# Substitutions in a nanobody designed against Activator of Hsp90 ATPase homolog 1-like protein

Target sequence: MEIPNITRHLQVPVPPDQAYTKFVYEINEWWPKAYTWSGEKLLNFRIHPAVNGLCTETGPNEFRCDWGRVIYITEGESIAFLWQIGPDRTPEPDPDKASEVFLHFFKESDQKTRIDFGHRHFARHGQKGGWYREAMNNPEGWDFILDKFIQYCSA

Starting nanobody, numbered sequentially along the chain: QVKLEESGGGLVQAGRSLRLSCAASEHLDSRYVMGWFRQAPGKERESVAVISWSTGRTSYADSVKGRFTISRDNAKKTLYLQMNSLKPEDTAVYYCAALGVRDNGRFSWGQGTQVTVSS

Co-folded model of the target and the binder:
């Protein structure tokens, strides 16, 4: 079963270095809590910005779980990370069973950034991968999450 | 939580057709990705066909492509799987499934319906 990538093109009203910082370093400020394991009790949601850096959620009762791993990074310009959340929204520690999310930040003007977003390799999630791709491609999937990021950049 | 109930399974000779139905407890809309899985004895449950409500996109396992067709009837809250040119390797329990799209999305499963294809 061939599973198409998800691609999106965003514009945000900040310079590229600020857009990158807000996405990578400030993800805890804009990522929707309902789209985490901990929900409203979320303590932290973080990307460690280095190759092999873990993407991690922490919550109450010492809850800690990795949701990704950085595989490619050029500070201020691009980042890619394994998406280690399975189709049932459970952790997927095996990197060979993880999909991949990537972003590239381009200068559109002095106060505007164009961002190319993608999510690929859904087939690595197994038999539910195509279903997962359709769910994340839905308006309530990545569009909802990325709209929160755009709102954060626009505030 | 949507509840799903399959029907239409049975014993059929190779080369013939069956139509599976899946009745849903509520109206099906863009909140769901819907479709069918199957599980043969001793095998892992596998995706057969999926339809995205938001885009209308359908997708099929390579082993059934060209032979099976997924469709829906929103007025009847029903999902269908038309299975043509059945082969013995299509023998399995067929499950209707719905994947919620929002937040902590999870699969809802029907009870399954047996399809047995004899040579």
């Amino acid at each position: 079963m061939e599973i198409p990538n998800i691609t999106r093109h965003l514009q945000v009203p900040v310079p590229p270095d600020q857009a990158y910082t807000k996405f990578v370093y400030e993800i805890n400020e804009w990522w929707p809590k309902a789209y985490t394991w901990s929900g409203e009790k979320l303590l932290n949601f973080r990307i460690h910005p280095a190759v092999n850096g873990l993407c991690t959620e922490t919550g109450p009762n010492e809850f800690r779980c990795d949701w990704g791993r950085v595989i490619y990074i050029t500070e201020g310009e691009s980042i890619a990370f394994l998406w280690q959340i399975g189709p049932d929204r459970t952790p997927e520690p095996d990197p060979d069973k993880a999909s991949e999310v990537f972003l590239h930040f381009f200068k559109e003007s002095d106060q505007k950034t164009r961002i190319d977003f993608g999510h690929r390799h859904f087939a690595r999630h197994g038999q539910k991968g195509g279903w997962y791709r359709e769910a994340m491609n839905n308006p309530e999937g990545w569009d909802f999450i990325l709209d929160k990021f755009i709102q954060y950049c626009s505030a | 939580q949507v509840k799903l109930e399959e029907s239409g399974g049975g014993l059929v000779q190779a080369g013939r057709s069956l139509r599976l139905s899946c009745a849903a407890s509520e109206h099906l809309d863009s909140r769901y990705v819907m479709g069918w899985f199957r599980q043969a004895p001793g095998k892992e449950r596998e995706s057969v066909a999926v339809i995205s409500w938001s885009t209308g996109r359908t997708s099929y396992a390579d082993s059934v492509k060209g032979r099976f067709t997924i469709s829906r009837d929103n007025a009847k809250k029903t999902l269908y799987l038309q299975m043509n040119s059945l082969k013995p390797e299509d023998t399995a329990v067929y499950y209707c499934a719905a994947l919620g799209v929002r937040d902590n999305g999870r699969f809802s499963w029907g009870q399954g319906t047996q399809v047995t294809v004899s040579s």

All structures and effects described here come from comparing computed models of the interface, not from measurement.

## R102L

With R102L, the binder may well bind the target far less avidly, according to the prediction. In the starting design, our first baseline, R102 of CDR3 lies against the target's E140 and forms a salt bridge with it. Leucine cannot pair with a carboxylate, and the candidate has no reliably modelled binding position. A wholly nonpolar side chain probably suits this acidic spot poorly. The baseline stands.

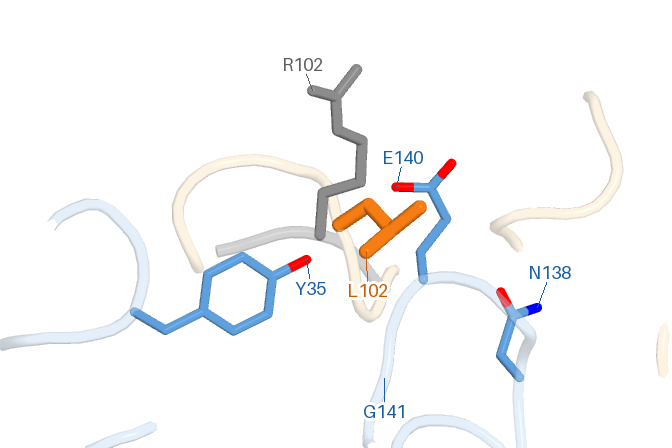
R102L laid onto the baseline pose near target Y35, N138, E140 and G141, with the old side chain gray, the new one orange and target residues blue. In every panel, a dashed line is a polar contact in that particular model; the text counts only contacts that most of the models share.

## G35I/L99F

With G35I/L99F, the binder is predicted to hold the target much less firmly. In the baseline, G35 of CDR1 only grazes the target's W131, while L99 of CDR3 rests against W131 and A135. Both substitutions add bulk beside the same tryptophan, and no dependable complex emerges. Crowding is plausible, but either change could be responsible. Neither is kept.

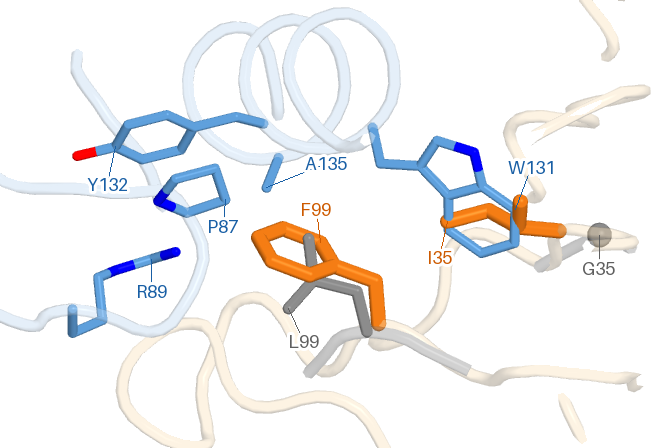
G35I/L99F laid onto the baseline pose, with target P87, R89, W131, Y132 and A135.

## F107Y

If F107Y is introduced, the predicted verdict is a severe impairment of binding. Tyrosine at this CDR3 position meets the target's K128 and W131 just as phenylalanine does, but the binder's framework residue W109 loses touch with K128. The added hydroxyl may be awkward in a closely fitted, largely nonpolar site, although the contacts hardly account for so large an effect. F107 stays.

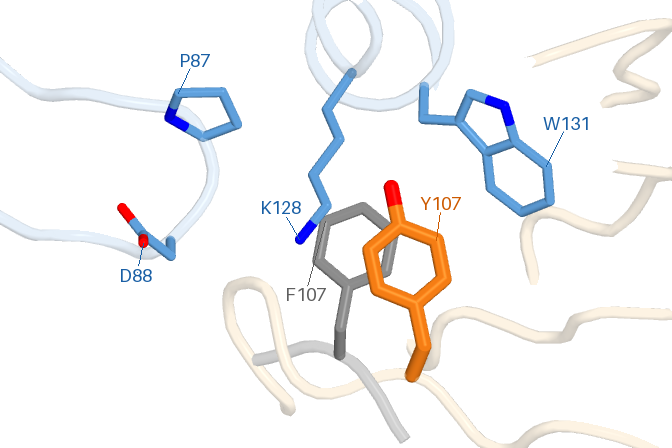
F107Y beside target P87, D88, K128 and W131.

## M34L/R102L

With M34L/R102L, the binder may well have far lower predicted avidity. The binder's M34, in CDR1, makes only glancing contact with target W131, whereas R102 supplies the salt bridge to target E140. The candidate cannot be placed on the target with confidence. Since R102L does this alone, we learn little about M34L, and the baseline is unchanged.

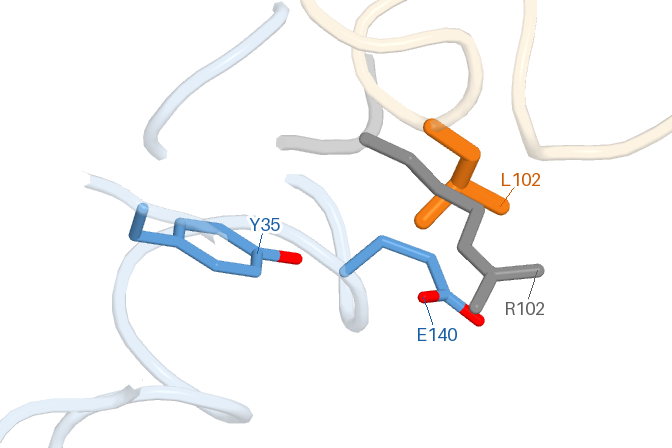
R102L from this candidate, laid onto the baseline pose near target Y35 and E140.

## F107M

With F107M, the modelled hold on the target is far weaker. Methionine remains hydrophobic, but it exchanges the flat ring lying against target K128 and W131 for a flexible chain, and the binding position becomes uncertain. Taken with the tyrosine result, this suggests that the site needs the particular shape of an unmodified phenyl ring. The substitution is dropped.

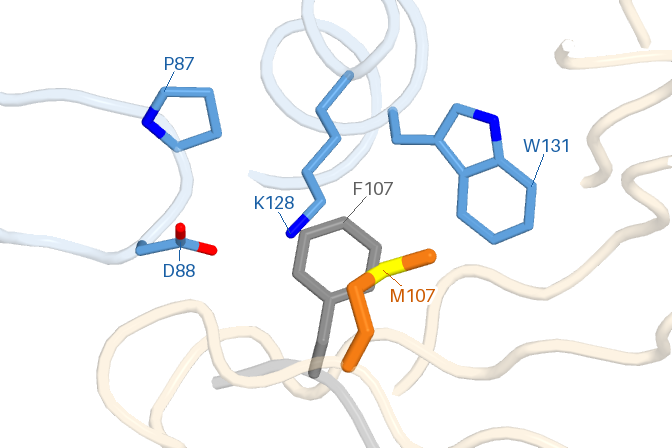
F107M with target P87, D88, K128 and W131.

## G35Q/S54A

If G35Q/S54A is introduced, binding is expected to suffer greatly. Glutamine puts a long polar side chain where the binder's glycine skims target W131. Alanine removes the hydroxyl from S54 in CDR2, at the fringe of target N138 and P139. No trustworthy arrangement is found, and the pair is discarded. Suspicion falls again on filling position 35, though the two effects cannot be separated.

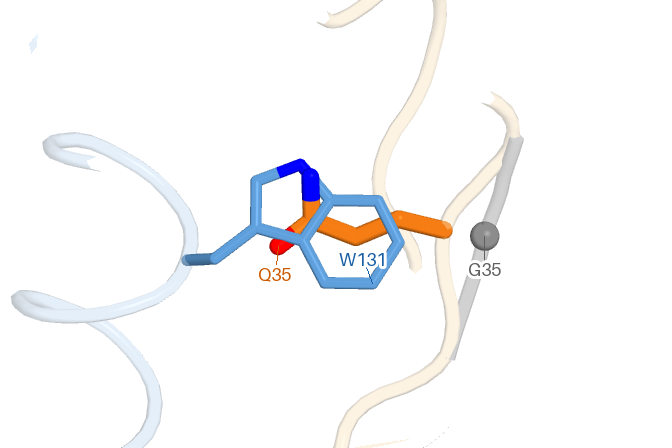
G35Q laid onto the baseline pose beside target W131.

## S54L/R102L

With S54L/R102L, the binder may well bind much less avidly, as modelled. The binder exchanges a small polar residue near target N138 and P139 for leucine and again gives up its salt bridge to E140. The complex is poorly defined. R102L is enough to explain this, so the effect of S54L remains unknown. We keep the starting design.

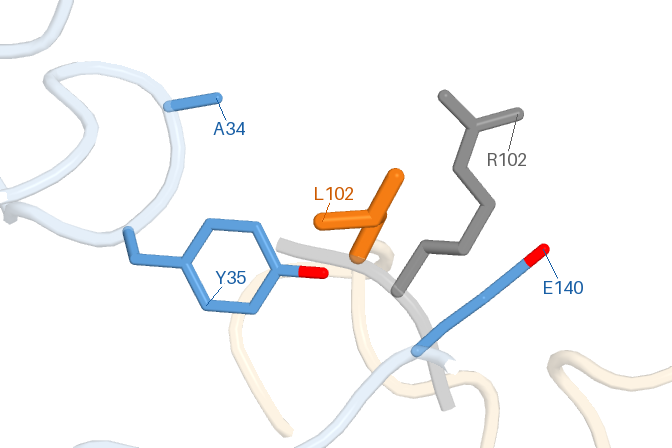
R102L from this candidate, with target A34, Y35 and E140.

## M34L/D103Q

With M34L/D103Q, the binder is predicted to hold the target more firmly. L34 brushes target W131 as lightly as methionine does. In CDR3, however, D103 has no stable partner, while Q103 reaches the target's A34. The binder's R102 also gains a backbone hydrogen bond to target R89, although its V101 loses contact with E140.

Removing a negative charge may let the loop settle closer to a surface bearing D88 and E140. The contacts point to D103Q, but this candidate alone cannot assign credit. Both substitutions enter the baseline.

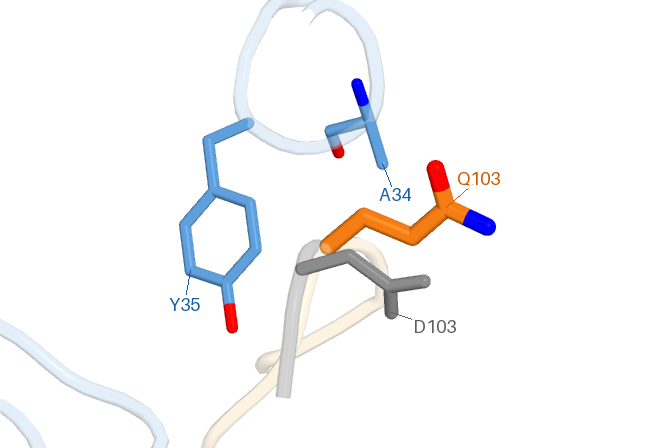
D103Q beside target A34 and Y35.

## L34K/G35S

If L34K/G35S is introduced, the computed verdict is a large impairment. Both binder positions lie at the margin of target W131, and the candidate yields no convincing complex. Residue 34 usually points into a nanobody's core, where lysine would be costly, and even serine may crowd position 35. Either could be the cause, and the baseline keeps L34 and G35.

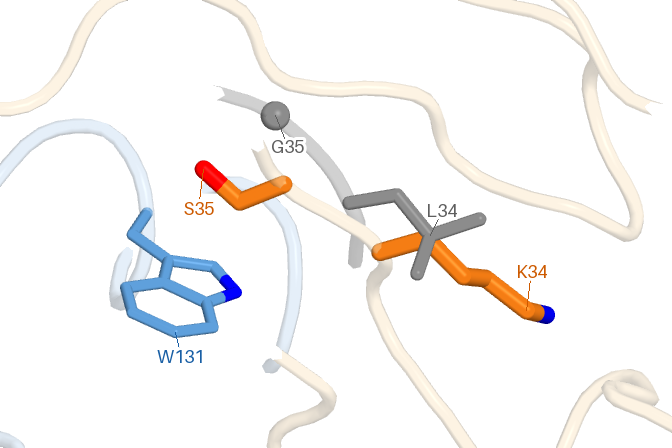
L34K/G35S near target W131.

## V50Y

With V50Y, the binder may well bind more avidly, the prediction indicates. Valine at this CDR2 position touches only the target's W131. Tyrosine keeps that contact and extends along the helix to G130 and E134. Because glycine has no side chain, G130 probably leaves an open patch that a flat ring can cover. V50Y joins M34L/D103Q in the baseline.

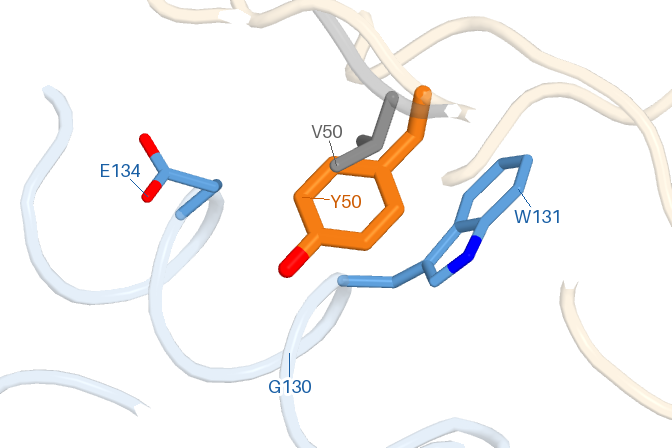
V50Y against target G130, W131 and E134.

## R102T

With R102T, the predicted hold is about as firm as before. In the present baseline, the binder's R102 lies against target Y35 and E140 and makes a backbone hydrogen bond to R89, without the original salt bridge. Threonine loses Y35 but preserves the rest. A positive charge thus seems dispensable here. Threonine's polarity may distinguish it from leucine, but leucine was tested before the loop gained its bond to R89. With no clear gain, R102 stays.

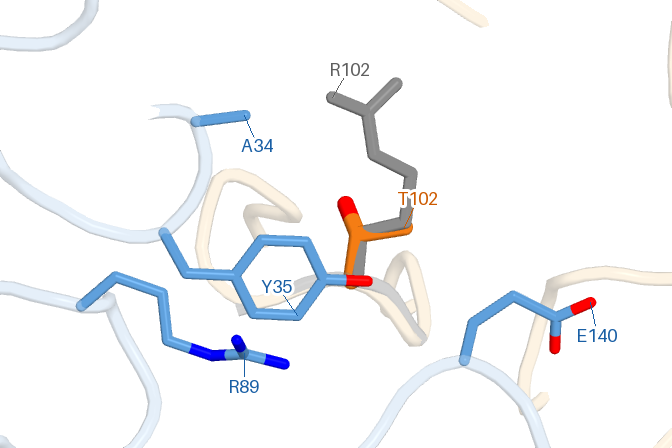
R102T with target A34, Y35, R89 and E140.

## Y50H

If Y50H is introduced, the predicted verdict is essentially no change. Histidine in the binder still covers target G130 and W131, giving up contact with E134 while adding a hydrogen bond to W131. These changes may offset each other. The result supports the idea that a ring reaching G130 is the useful feature. The baseline retains tyrosine.

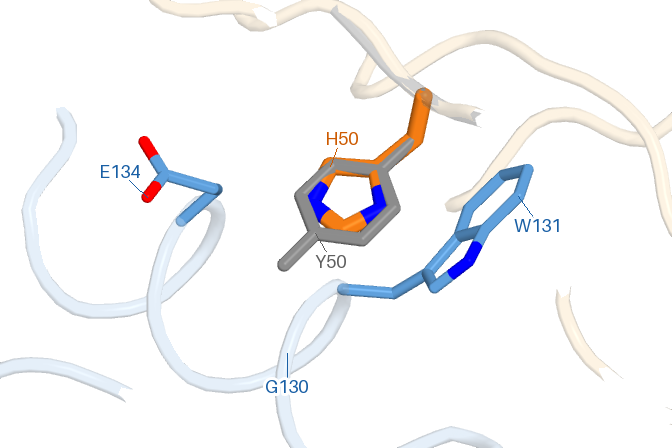
Y50H beside target G130, W131 and E134.

## N104D/F107I

With N104D/F107I, the binder may well lose much of its predicted avidity. At CDR3 position 104, marginal contact with target A34 and R89 shifts to A34 and T36. The binder's I107 still meets target K128 and W131 but trades P87 for D88.

The effects spread. The binder's V33 and V101 gain backbone hydrogen bonds to target W131 and R89, respectively, and V101 regains E140. Meanwhile, framework residues F37 and E46 lose target Q127, and S47 loses its hydrogen bond to W131. Losing the phenyl ring may unseat the framework, though the new negative charge could contribute. The pair is rejected.

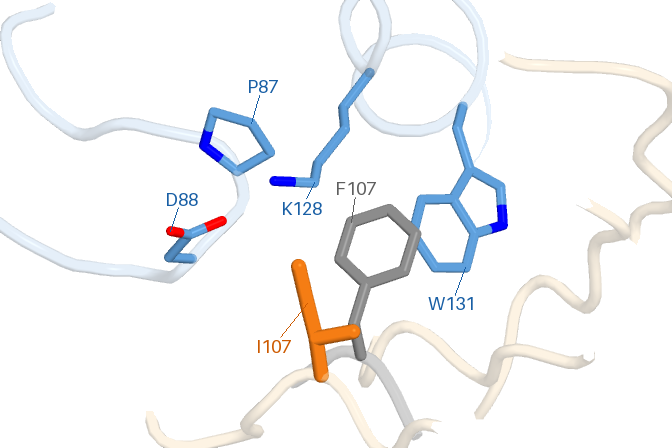
F107I with target P87, D88, K128 and W131.

## V101Y

With V101Y, the binder is expected to hold the target less firmly. Valine in CDR3 sits against target A135 and N138, and tyrosine keeps both while adding E140. The contacts therefore do not explain the decline. Perhaps the larger ring strains the loop, a reminder that touching more of the target need not improve the fit. V101 remains.

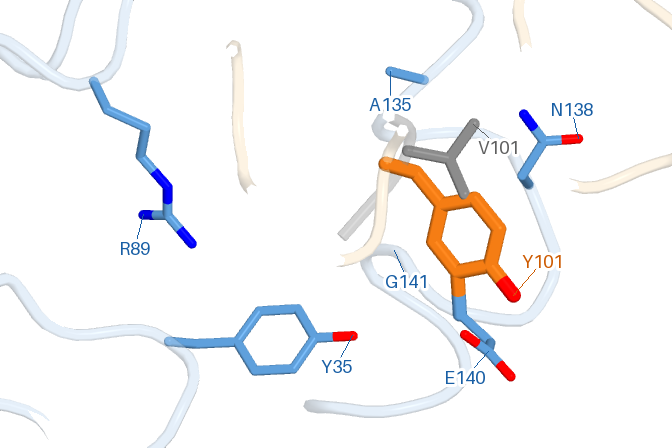
V101Y among target Y35, R89, A135, N138, E140 and G141.

## L34M

If L34M is introduced, computed binding is about unchanged. This restores the binder's original methionine, which, like leucine, only skirts target W131. The reversal suggests that D103Q supplied the earlier gain from M34L/D103Q. Leucine stays in the baseline.

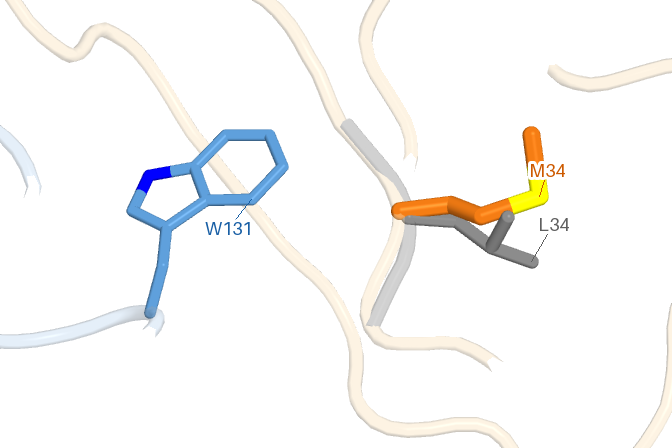
L34M near target W131.

## L34E/G100A

With L34E/G100A, the binder may well bind much as before, by prediction. The binder's E34 remains peripheral to target W131. In CDR3, G100 makes a backbone hydrogen bond to target R89, which dwindles to a faint contact with alanine. The binder's R31 picks up target E140 as R102 loses it, and V33 loses target A135.

Gains and losses may balance. Tolerance of glutamate also cautions against blaming the L34K/G35S result simply on a charge at position 34. The baseline is retained.

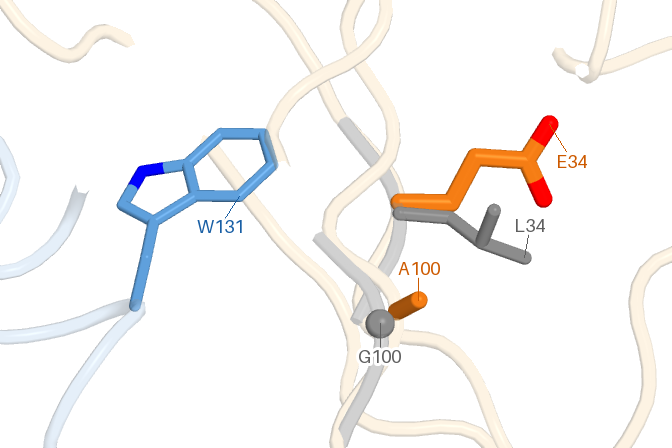
L34E/G100A with target W131.

## What the target wants from a binder

The best design carries M34L/V50Y/D103Q. It has a confidently modelled interface and is predicted to bind far better than the starting nanobody.

Final sequence: QVKLEESGGGLVQAGRSLRLSCAASEHLDSRYVLGWFRQAPGKERESVAYISWSTGRTSYADSVKGRFTISRDNAKKTLYLQMNSLKPEDTAVYYCAALGVRQNGRFSWGQGTQVTVSS

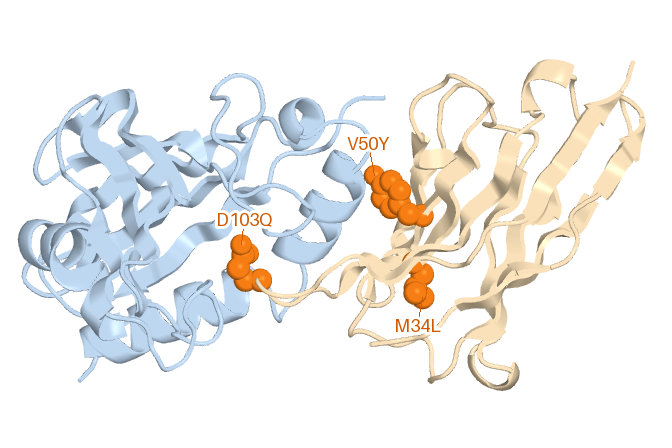
The final complex, with the target pale blue, the binder pale orange and side chains that differ from the start as orange spheres.

The predictions favor a largely hydrophobic pocket around the target's W131, formed by the binder's V33, F37, Y50, A97, L99 and F107. Position 107 is best left as phenylalanine, and position 50 benefits from a ring, tyrosine or histidine, that reaches target G130. Around this center, the binder's E46 and S47 meet target Q127, W109 meets K128, R57 forms a salt bridge with E134, and S30 and S54 hydrogen-bond to N138.

In the binder's CDR3, the predictions favor compact valine at 101, a polar residue such as arginine or threonine at 102, and neutral glutamine over aspartate at 103. In the final model, Q103 lies against target Y35, and backbone hydrogen bonds from positions 100, 102 and 103 engage target R89. Binder position 34 appears comparatively tolerant.

The changes to avoid in the binder are replacing F107, placing tyrosine at 101 and, at least in the starting loop, placing leucine at 102. Keeping G35 is also prudent: every candidate that replaces it fares far worse in the predictions, although each carries a second substitution.